# A nanobody against a cyanobacterial cyclase/dehydrase

A phenylalanine on a loop of this cyclase/dehydrase from Cyanobacteriota offers its ring to a nanobody, which surrounds it with nonpolar side chains. Beside the loop, helical residues present a further, largely hydrophobic surface. All structures and effects on binding described here come from prediction, with no laboratory measurement.

Target sequence: MMPVAAAAPAARVLLKGKDGTYTASMFVATTPKRAWAVLTNYEGLAGQLPDLKASKLLKRQGNKLELQHTYQAPYTFGRRIQATLEMTETPIRKLSYTLIRGDQIRRLQGSWTITPVQGGVQLRHQIQVDPEVPALMRPIYNDLFETNLQQSMQILRKLMEQPG

Starting nanobody: DVQLVESGGGLVHPGGSLRLSCAASGRTSGIFLTGWFRQAPGKDREFVAAILWRSDSAYYADSVQGRFTISRDNDKNSVYLQMNSLKPEDTAVYYCAAAAGRRRGGYVIFHYYWGRGTQVTVSS

This is the structural model for those sequences.
């Protein structure tokens, strides 16, 4: 008596963690090369990902590069803040990053991994962030940051699944 | 789109009180966070207080904790800052600010609004 085959599963972001330490993952119906191309289009992703307004390449040396990010977020009521990140690229597999310097950010580091699976890739983002916000504002910061993580994953999935 | 208008500023003696009001008008749906900032001459704009609309949870800068109280009207389009035990160092232009979330397709986009400010002067 079950209805005709259940509706196709909605793509889900699996978000785990709390208080600035998170892992987000989901399946993306794309190739590892396409996923990598989207993920490393640093300047093109600015303005498309939540809170990221600019990403500027400062220098590159082999598989390491420095990016200056400009963020605009609700907890600053839209005031812009900057962070300089060192990115380490392992092509088509892994992108790691650490904070070199930043306004109102004590720690920011993490990695993106692309794992081939049947039908596509498993995209995984690990992040540790420690913002300089008043202690009583941390719950607001955490809620908004977690929303940002989920929205970023969905945006990247949409870009990676487009022809191209 | 959203206009924020502050009022209630003025001149008071040290130890006095003032109540600032911020009225939001226009496309106010989606506002979820409002707050107060202040800027003294020659200084950077600094955070004073904020209130989350969902829970009415309030947050304060250390310099005003225990002296200032942020609150919302039950009609939810006005935010107030009750300032007690005022000191000369509280002299500044006080600005109301708001953050709103808006849906666009499958995403939420944030917009930010600032008022023009109201002067508070604490002087003998």
């Amino acid at each position: 008596m079950m209805p005709v085959a259940a509706a196709a599963p909605a793509a889900r972001v699996l978000l785990k963690g709390k208080d600035g330490t998170y892992t987000a993952s989901m399946f993306v119906a794309t190739t590892p090369k396409r996923a990598w191309a989207v993920l490393t289009n640093y300047e093109g992703l600015a303005g498309q990902l939540p809170d990221l307004k600019a990403s500027k390449l400062l220098k590159r040396q082999g598989n390491k590069l420095e990016l200056q990010h400009t963020y605009q977020a609700p907890y600053t009521f839209g005031r812009r803040i900057q962070a300089t990140l060192e990115m380490t690229e392992t092509p088509i597999r892994k992108l790691s990053y650490t904070l070199i310097r930043g306004d109102q950010i004590r720690r920011l580091q993490g990695s993106w991994t692309i794992t081939p699976v049947q039908g596509g890739v498993q995209l995984r983002h690990q992040i540790q962030v420690d913002p300089e916000v008043p202690a009583l504002m941390r719950p607001i910061y955490n809620d908004l940051f977690e929303t940002n993580l989920q929205q970023s994953m969905q945006i990247l999935r949409k870009l990676m699944e487009q022809p191209g | 789109d959203v206009q924020l208008v502050e009022s209630g500023g003025g001149l008071v003696h040290p130890g006095g009180s003032l109540r600032l009001s911020c009225a939001a008008s226009g496309r106010t749906s989606g506002i979820f966070l409002t707050g107060w900032f202040r800027q003294a001459p020659g200084k950077d704009r600094e955070f004073v207080a904020a209130i989350l609309w969902r829970s009415d949870s309030a947050y304060y800068a250390d310099s005003v904790q225990g002296r200032f109280t942020i609150s919302r009207d039950n009609d939810k389009n006005s935010v107030y800052l009750q300032m007690n035990s005022l000191k000369p160092e509280d002299t500044a232009v006080y600005y109301c600010a708001a953050a709103a979330g808006r849906r666009r397709g499958g995403y939420v986009i944030f917009h930010y609004y600032w008022g023009r400010g109201t002067q508070v002067t604490v002087s003998s």

Numbering is sequential along each chain, without an antibody scheme. Every mutation is in the binder, and each variant is made from and compared with the incumbent, the best design so far.

Variant 1. Leu52, in CDR2, lies against target Ile140. Carrying Leu52→Gln, the binder is predicted to bind better than the starting design, and it becomes the incumbent. Glutamine keeps that contact, while binder Ala99 gains one with target Pro74. A polar tip may suit this edge of the hydrophobic patch, near target Asp143.

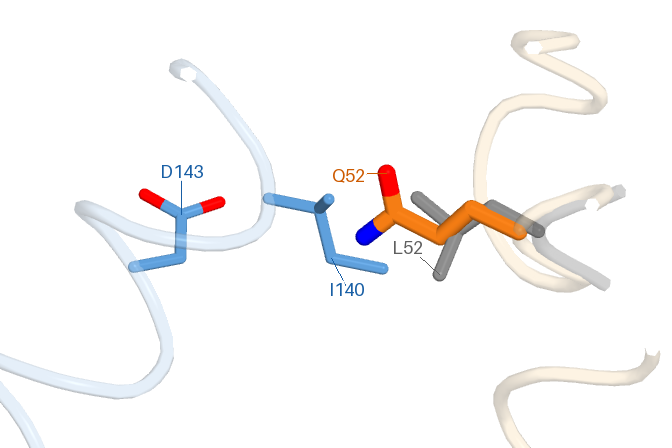
Leu52→Gln beside target Ile140 and Asp143, with the old side chain gray, the new one orange and target residues blue. Dashes in these pictures mark polar contacts in a single prediction; only those that persist from model to model count as bonds in the text.

Variant 2. Consider Val108→Ile, at a CDR3 residue whose backbone hydrogen-bonds to target Gln151. Predicted affinity is neither raised nor lowered appreciably, and the incumbent stays. The bond persists, and because it uses the main chain, an extra methylene probably matters little.

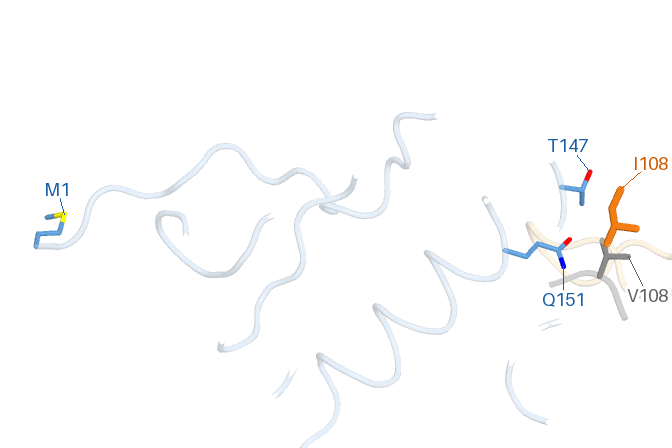
Val108→Ile with target Met1, Thr147 and Gln151.

Variant 3. Ala97, at the base of CDR3, touches target Phe77. The Ala97→Ser variant is a weaker binder in the model and is dropped. Serine still meets the ring, but its hydroxyl probably pays for leaving water without finding a hydrogen-bond partner.

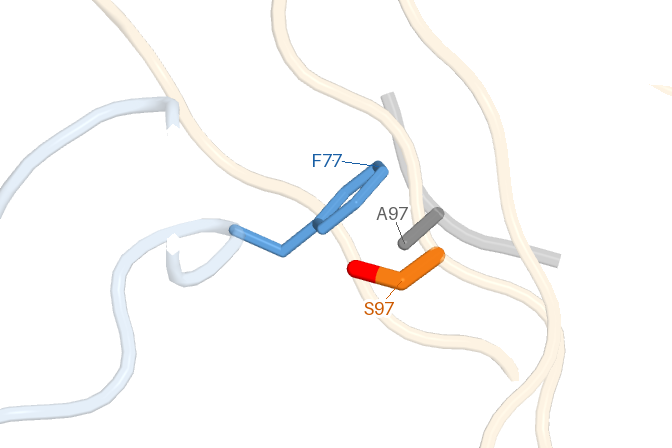
Ala97→Ser with target Phe77.

Variant 4. In CDR1, Phe32 contacts target Pro74 and Leu144, and Leu33 contacts Phe77 and Ile140. In CDR3, Tyr107 meets target Gln154 and Ile155 and hydrogen-bonds to Lys158, while Tyr112 covers the loop around Phe77. Carrying Phe32→Val, Leu33→Phe, Tyr107→Glu and Tyr112→Lys, the binder is predicted to bind far worse. No reliable complex emerges. Replacing broad rings with smaller or charged groups plausibly strips away packing, though the effects cannot be separated.

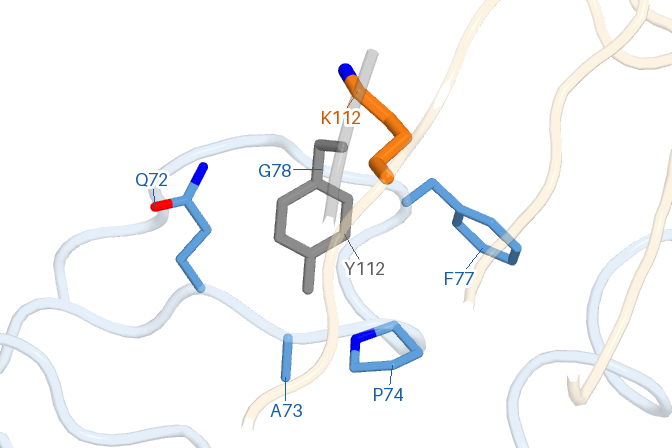
Tyr112→Lys with target Gln72, Ala73, Pro74, Phe77 and Gly78.

Variant 5. Consider Tyr59→Lys and Gly101→Ser. The CDR2 tyrosine rests on target Leu136 and Met137, whereas the CDR3 glycine has no lasting contact. Computed affinity falls sharply, and the binder's placement becomes uncertain. A charge against these nonpolar residues is a likely cost, but serine may also restrict CDR3.

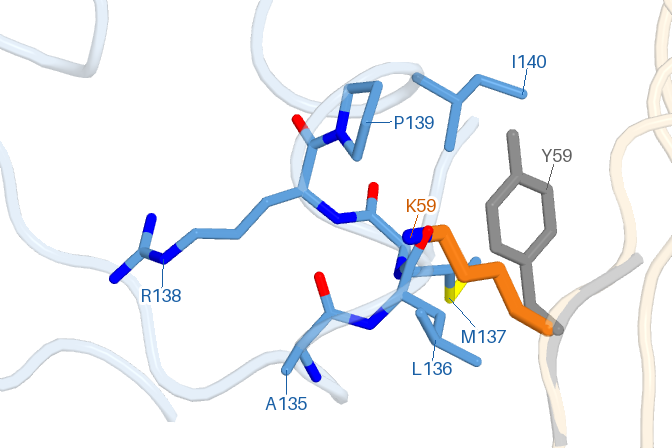
Tyr59→Lys, overlaid on the earlier pose, with target residues Ala135 through Ile140.

Variant 6. Gly30→Asn and Phe32→Ala alter CDR1, where the glycine makes no steady contact and the ring meets target Pro74 and Leu144. Ala58→Val changes a residue grazing target Leu136, and Val108→Ser the one bonded to target Gln151. This variant is a far weaker binder in the prediction, with no dependable pose. Alanine cannot fill the space of a phenyl ring, which may be part of the cause.

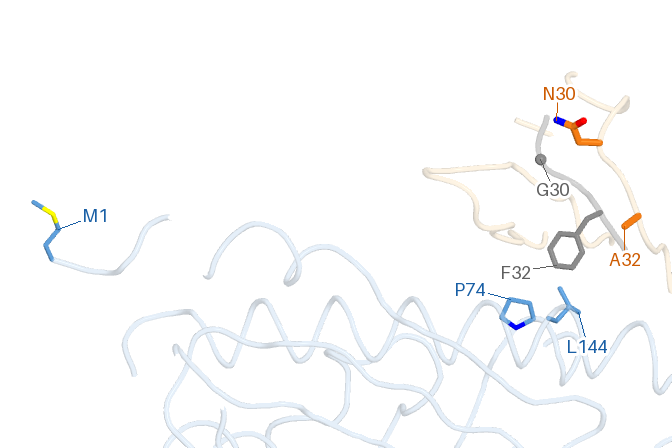
Phe32→Ala and Gly30→Asn with target Met1, Pro74 and Leu144.

Variant 7. Binder Phe32 lies on target Pro74 and Leu144, Gly35 and Ala50 border target Phe77, and Arg54 forms a salt bridge with target Asp143. Carrying Phe32→Gly, Gly35→Val, Ala50→Asn and Arg54→His, the binder is expected to bind far worse. The model cannot place it convincingly. Lost packing, crowding around Phe77 and the loss of charge could each contribute.

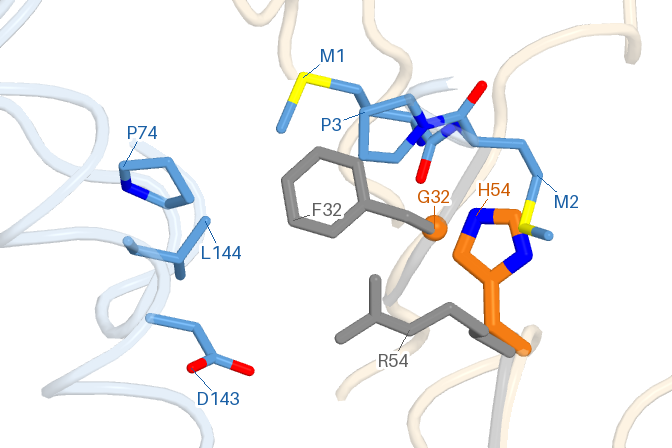
Phe32→Gly and Arg54→His, overlaid on the earlier pose, with target Met1, Met2, Pro3, Pro74, Asp143 and Leu144.

Variant 8. Consider Gln52→Tyr, at the contact with target Ile140, and Phe110→Tyr, at a CDR3 ring touching target Pro74 and Leu144. Predicted affinity rises, and this becomes the incumbent. Tyr52 keeps Ile140 and adds a hydrogen bond to target Asp143, while Tyr110 retains only Pro74. Framework Phe37 and Arg45 lose contact with target Arg79, and Trp114 loses its hydrogen bond to the Phe77 backbone. The new bond may help, but neither mutation is tested alone.

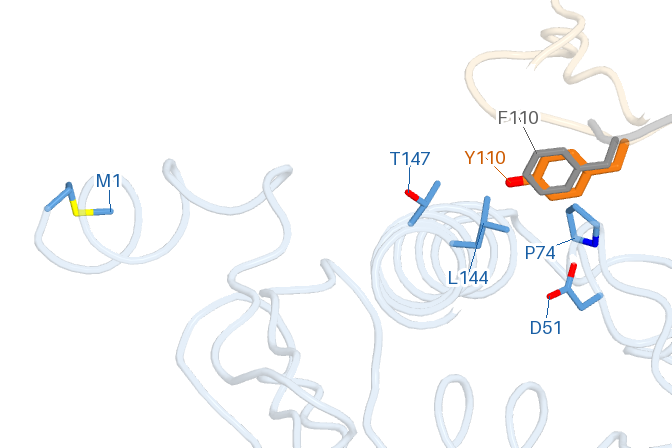
Phe110→Tyr with target Met1, Asp51, Pro74, Leu144 and Thr147.

Variant 9. Binder Leu33 contacts target Phe77 and Gly35 skims it, Arg54 pairs with target Asp143, and Tyr107 rests on target Gln151 and Ile155. The variant with Leu33→Phe, Gly35→Leu, Arg54→Ser and Tyr107→Ser is computed to be a far weaker binder. It adopts a different pose, with Phe33 against target Pro74, Phe77 and Gly78, Leu35 against Phe77, and neither serine engaged. Added bulk around Phe77 may displace the binder while the serines give up contacts elsewhere.

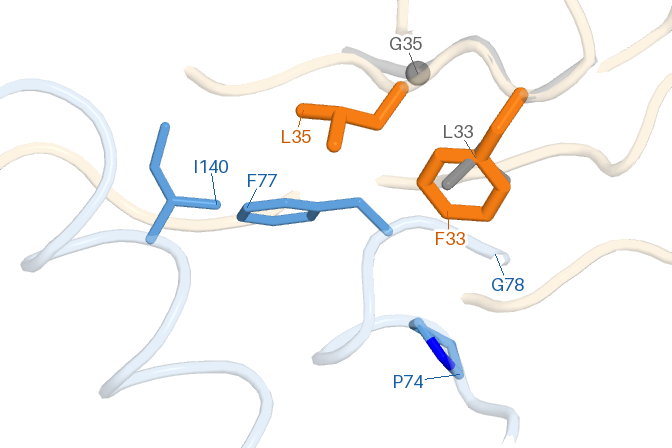
Leu33→Phe and Gly35→Leu, with the old binder overlaid on the new pose, beside target Pro74, Phe77, Gly78 and Ile140.

Variant 10. In CDR3, Ala97 meets target Phe77 and Tyr110 meets target Pro74. Carrying Ala97→Val and Tyr110→Leu, the binder is predicted to bind far worse, and no trustworthy pose remains. Both replacements are hydrophobic, so shape is the likelier problem: valine may crowd Phe77, and leucine lacks a flat face for the proline.

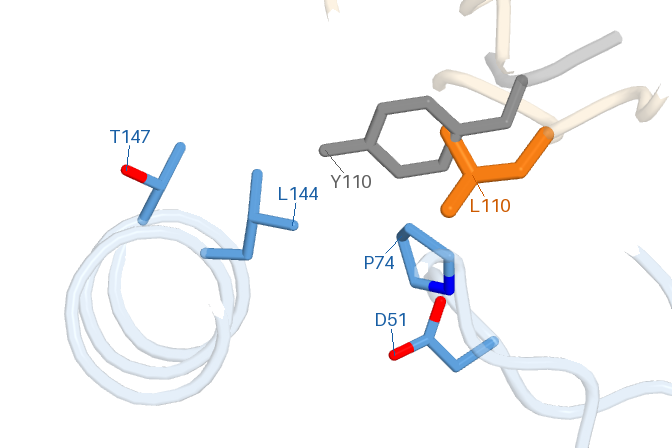
Tyr110→Leu with target Asp51, Pro74, Leu144 and Thr147.

Variant 11. Consider Arg54→Glu and Ser57→Lys in CDR2, where the arginine pairs with target Asp143 and the serine brushes target Ile140. Modelled affinity is greatly lowered. Neither new residue holds a contact, although binder Phe47 gains target Met137, and Ala99 and Trp114 gain interactions with target Phe77. Repulsion between Glu54 and Asp143 is plausible, but the lysine may share the cost.

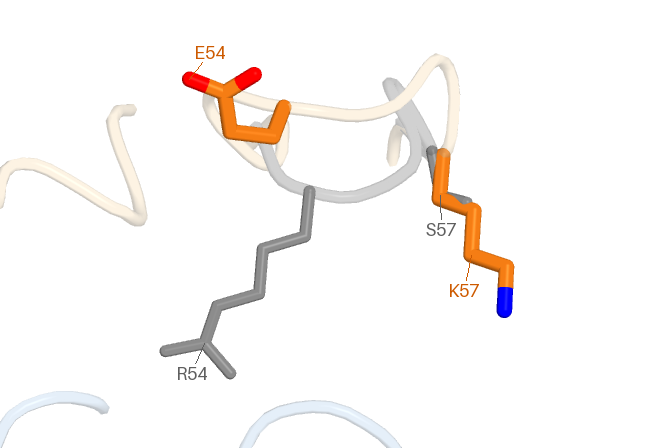
Arg54→Glu and Ser57→Lys, with the old binder overlaid on the new pose and no target residue near enough to draw.

Variant 12. Binder Thr34 and Ala97 border target Phe77, Tyr59 covers target Leu136, Met137 and Ile140, and Tyr110 touches target Pro74. The variant with Thr34→Trp, Tyr59→Glu, Ala97→Ile and Tyr110→Phe is predicted to be a far weaker binder, without a reliable pose. Phe110 was accommodated earlier, so suspicion falls on bulk near Phe77 and a carboxylate on the hydrophobic patch.

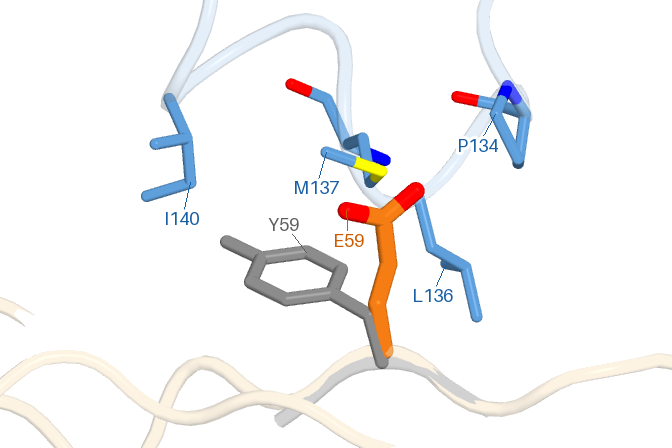
Tyr59→Glu, overlaid on the earlier pose, with target Pro134, Leu136, Met137 and Ile140.

Variant 13. Thr34, in CDR1, only grazes target Phe77. Carrying Thr34→Met, the binder is predicted to bind worse, and the incumbent stays. Methionine's contact is equally marginal. Binder Leu33 gains target Ile140 and Trp114 packs against and hydrogen-bonds to Phe77, while the salt bridge from Arg54 to target Asp143 disappears. These mixed changes do not clearly explain the decline.

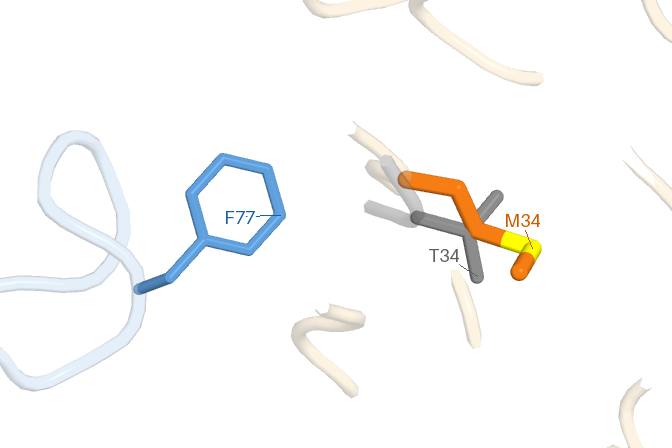
Thr34→Met with target Phe77.

Variant 14. Consider Leu33→Val, Thr34→Pro, Tyr59→Trp and Gly105→Thr. Leu33 and, faintly, Thr34 touch target Phe77, Tyr59 spans target Leu136, Met137 and Ile140, and CDR3 Gly105 skims target Lys158. Predicted affinity drops steeply, leaving the pose unresolved. Proline may distort the strand beside Phe77, so the result says little about tryptophan at position 59.

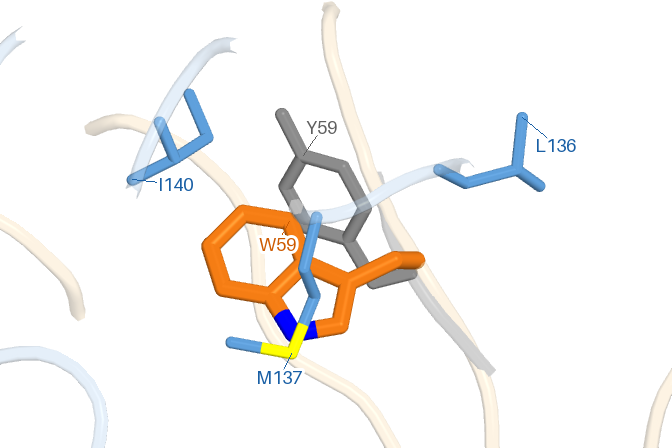
Tyr59→Trp, overlaid on the earlier pose, with target Leu136, Met137 and Ile140.

Variant 15. Binder Thr34 grazes target Phe77, Tyr52 engages target Ile140 and Asp143, Asp56 has no steady contact, and Ala99 touches target Pro74. The variant with Thr34→Met, Tyr52→Gln, Asp56→Gly and Ala99→Val is predicted to be a stronger binder and becomes the incumbent. Val99 reaches both Pro74 and Phe77, Gln52 keeps Ile140, Met34 remains marginal and Gly56 stays unengaged. Binder Phe32 trades Pro74 for Ile140, Tyr59 leaves Ile140, and Phe37 and Tyr110 regain target Arg79 and Leu144, respectively. Both the hydrogen bond and the salt bridge to Asp143 are lost. Fuller packing by valine may outweigh them, but it is not tested alone. Since Met34 was unfavorable by itself, the gain presumably depends on its companions.

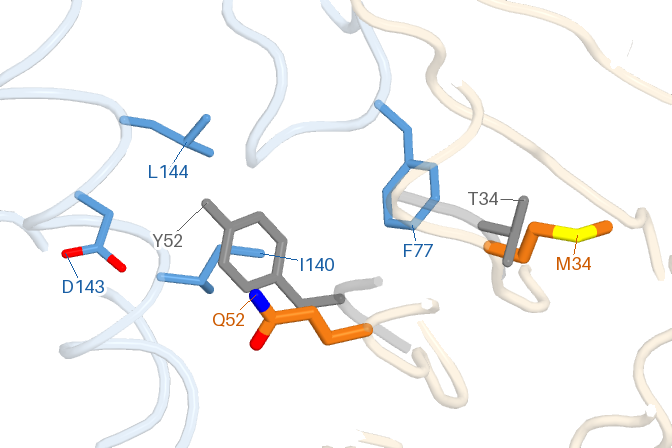
Tyr52→Gln and Thr34→Met with target Phe77, Ile140, Asp143 and Leu144.

Variant 16. Gly101, in CDR3, makes no lasting contact with the target. Carrying Gly101→Arg, the binder is expected to bind about as well as the incumbent, which stays. Arginine finds no partner and probably faces solvent, while binder Tyr107 loses its contact with target Gln154.

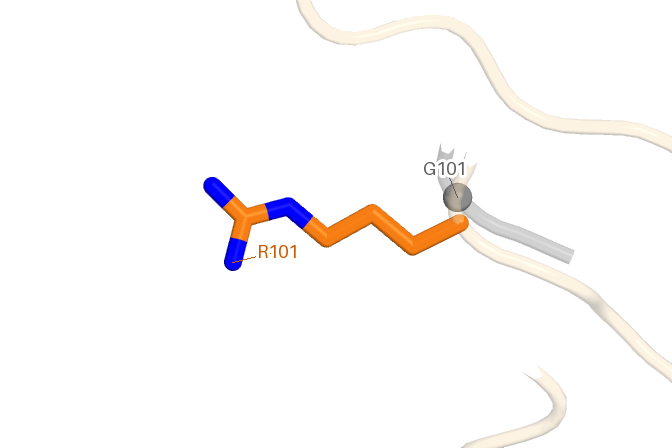
Gly101→Arg, with no target residue near enough to draw.

The best design overall is variant 15, with a confidently modelled interface and far better predicted binding than the start. It carries Thr34→Met, Leu52→Gln, Asp56→Gly, Ala99→Val and Phe110→Tyr.

Final nanobody: DVQLVESGGGLVHPGGSLRLSCAASGRTSGIFLMGWFRQAPGKDREFVAAIQWRSGSAYYADSVQGRFTISRDNDKNSVYLQMNSLKPEDTAVYYCAAVAGRRRGGYVIYHYYWGRGTQVTVSS

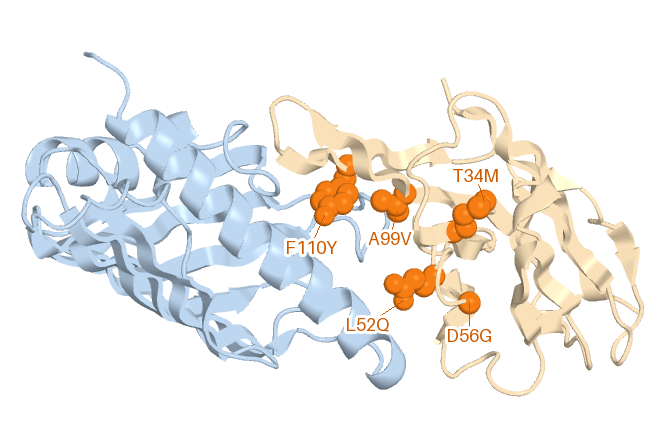
The final complex, with the target pale blue, the binder pale orange and side chains that differ from the start as orange spheres.

The predictions favor a snug, nonpolar enclosure for target Phe77, built from binder Leu33, Phe37, Ala50, Ala97, Val99, Tyr112 and Trp114. Position 97 appears to need a small nonpolar side chain, and Gly35 and Ala50 seem best left small, whereas position 99 accommodates valine. Aromatic rings suit the surrounding surface: Phe32 on target Ile140 and Leu144, Tyr59 on Leu136 and Met137, Tyr107 on Gln151, Gln154 and Ile155, Tyr110 on Pro74 and Leu144, and Tyr112 along the loop. Position 52 favors a side chain that packs on target Ile140 yet ends in a polar group. Position 108 bonds to target Gln151 through its backbone and accepts valine or isoleucine.

The predictions disfavor a hydroxyl at position 97. Less certainly, because these mutations come in groups, they also disfavor bulk at positions 35 and 97, shrinking Phe32, and charges in place of the interface tyrosines. The salt bridge to target Asp143 appears dispensable, but an acidic residue at binder position 54 is probably best avoided.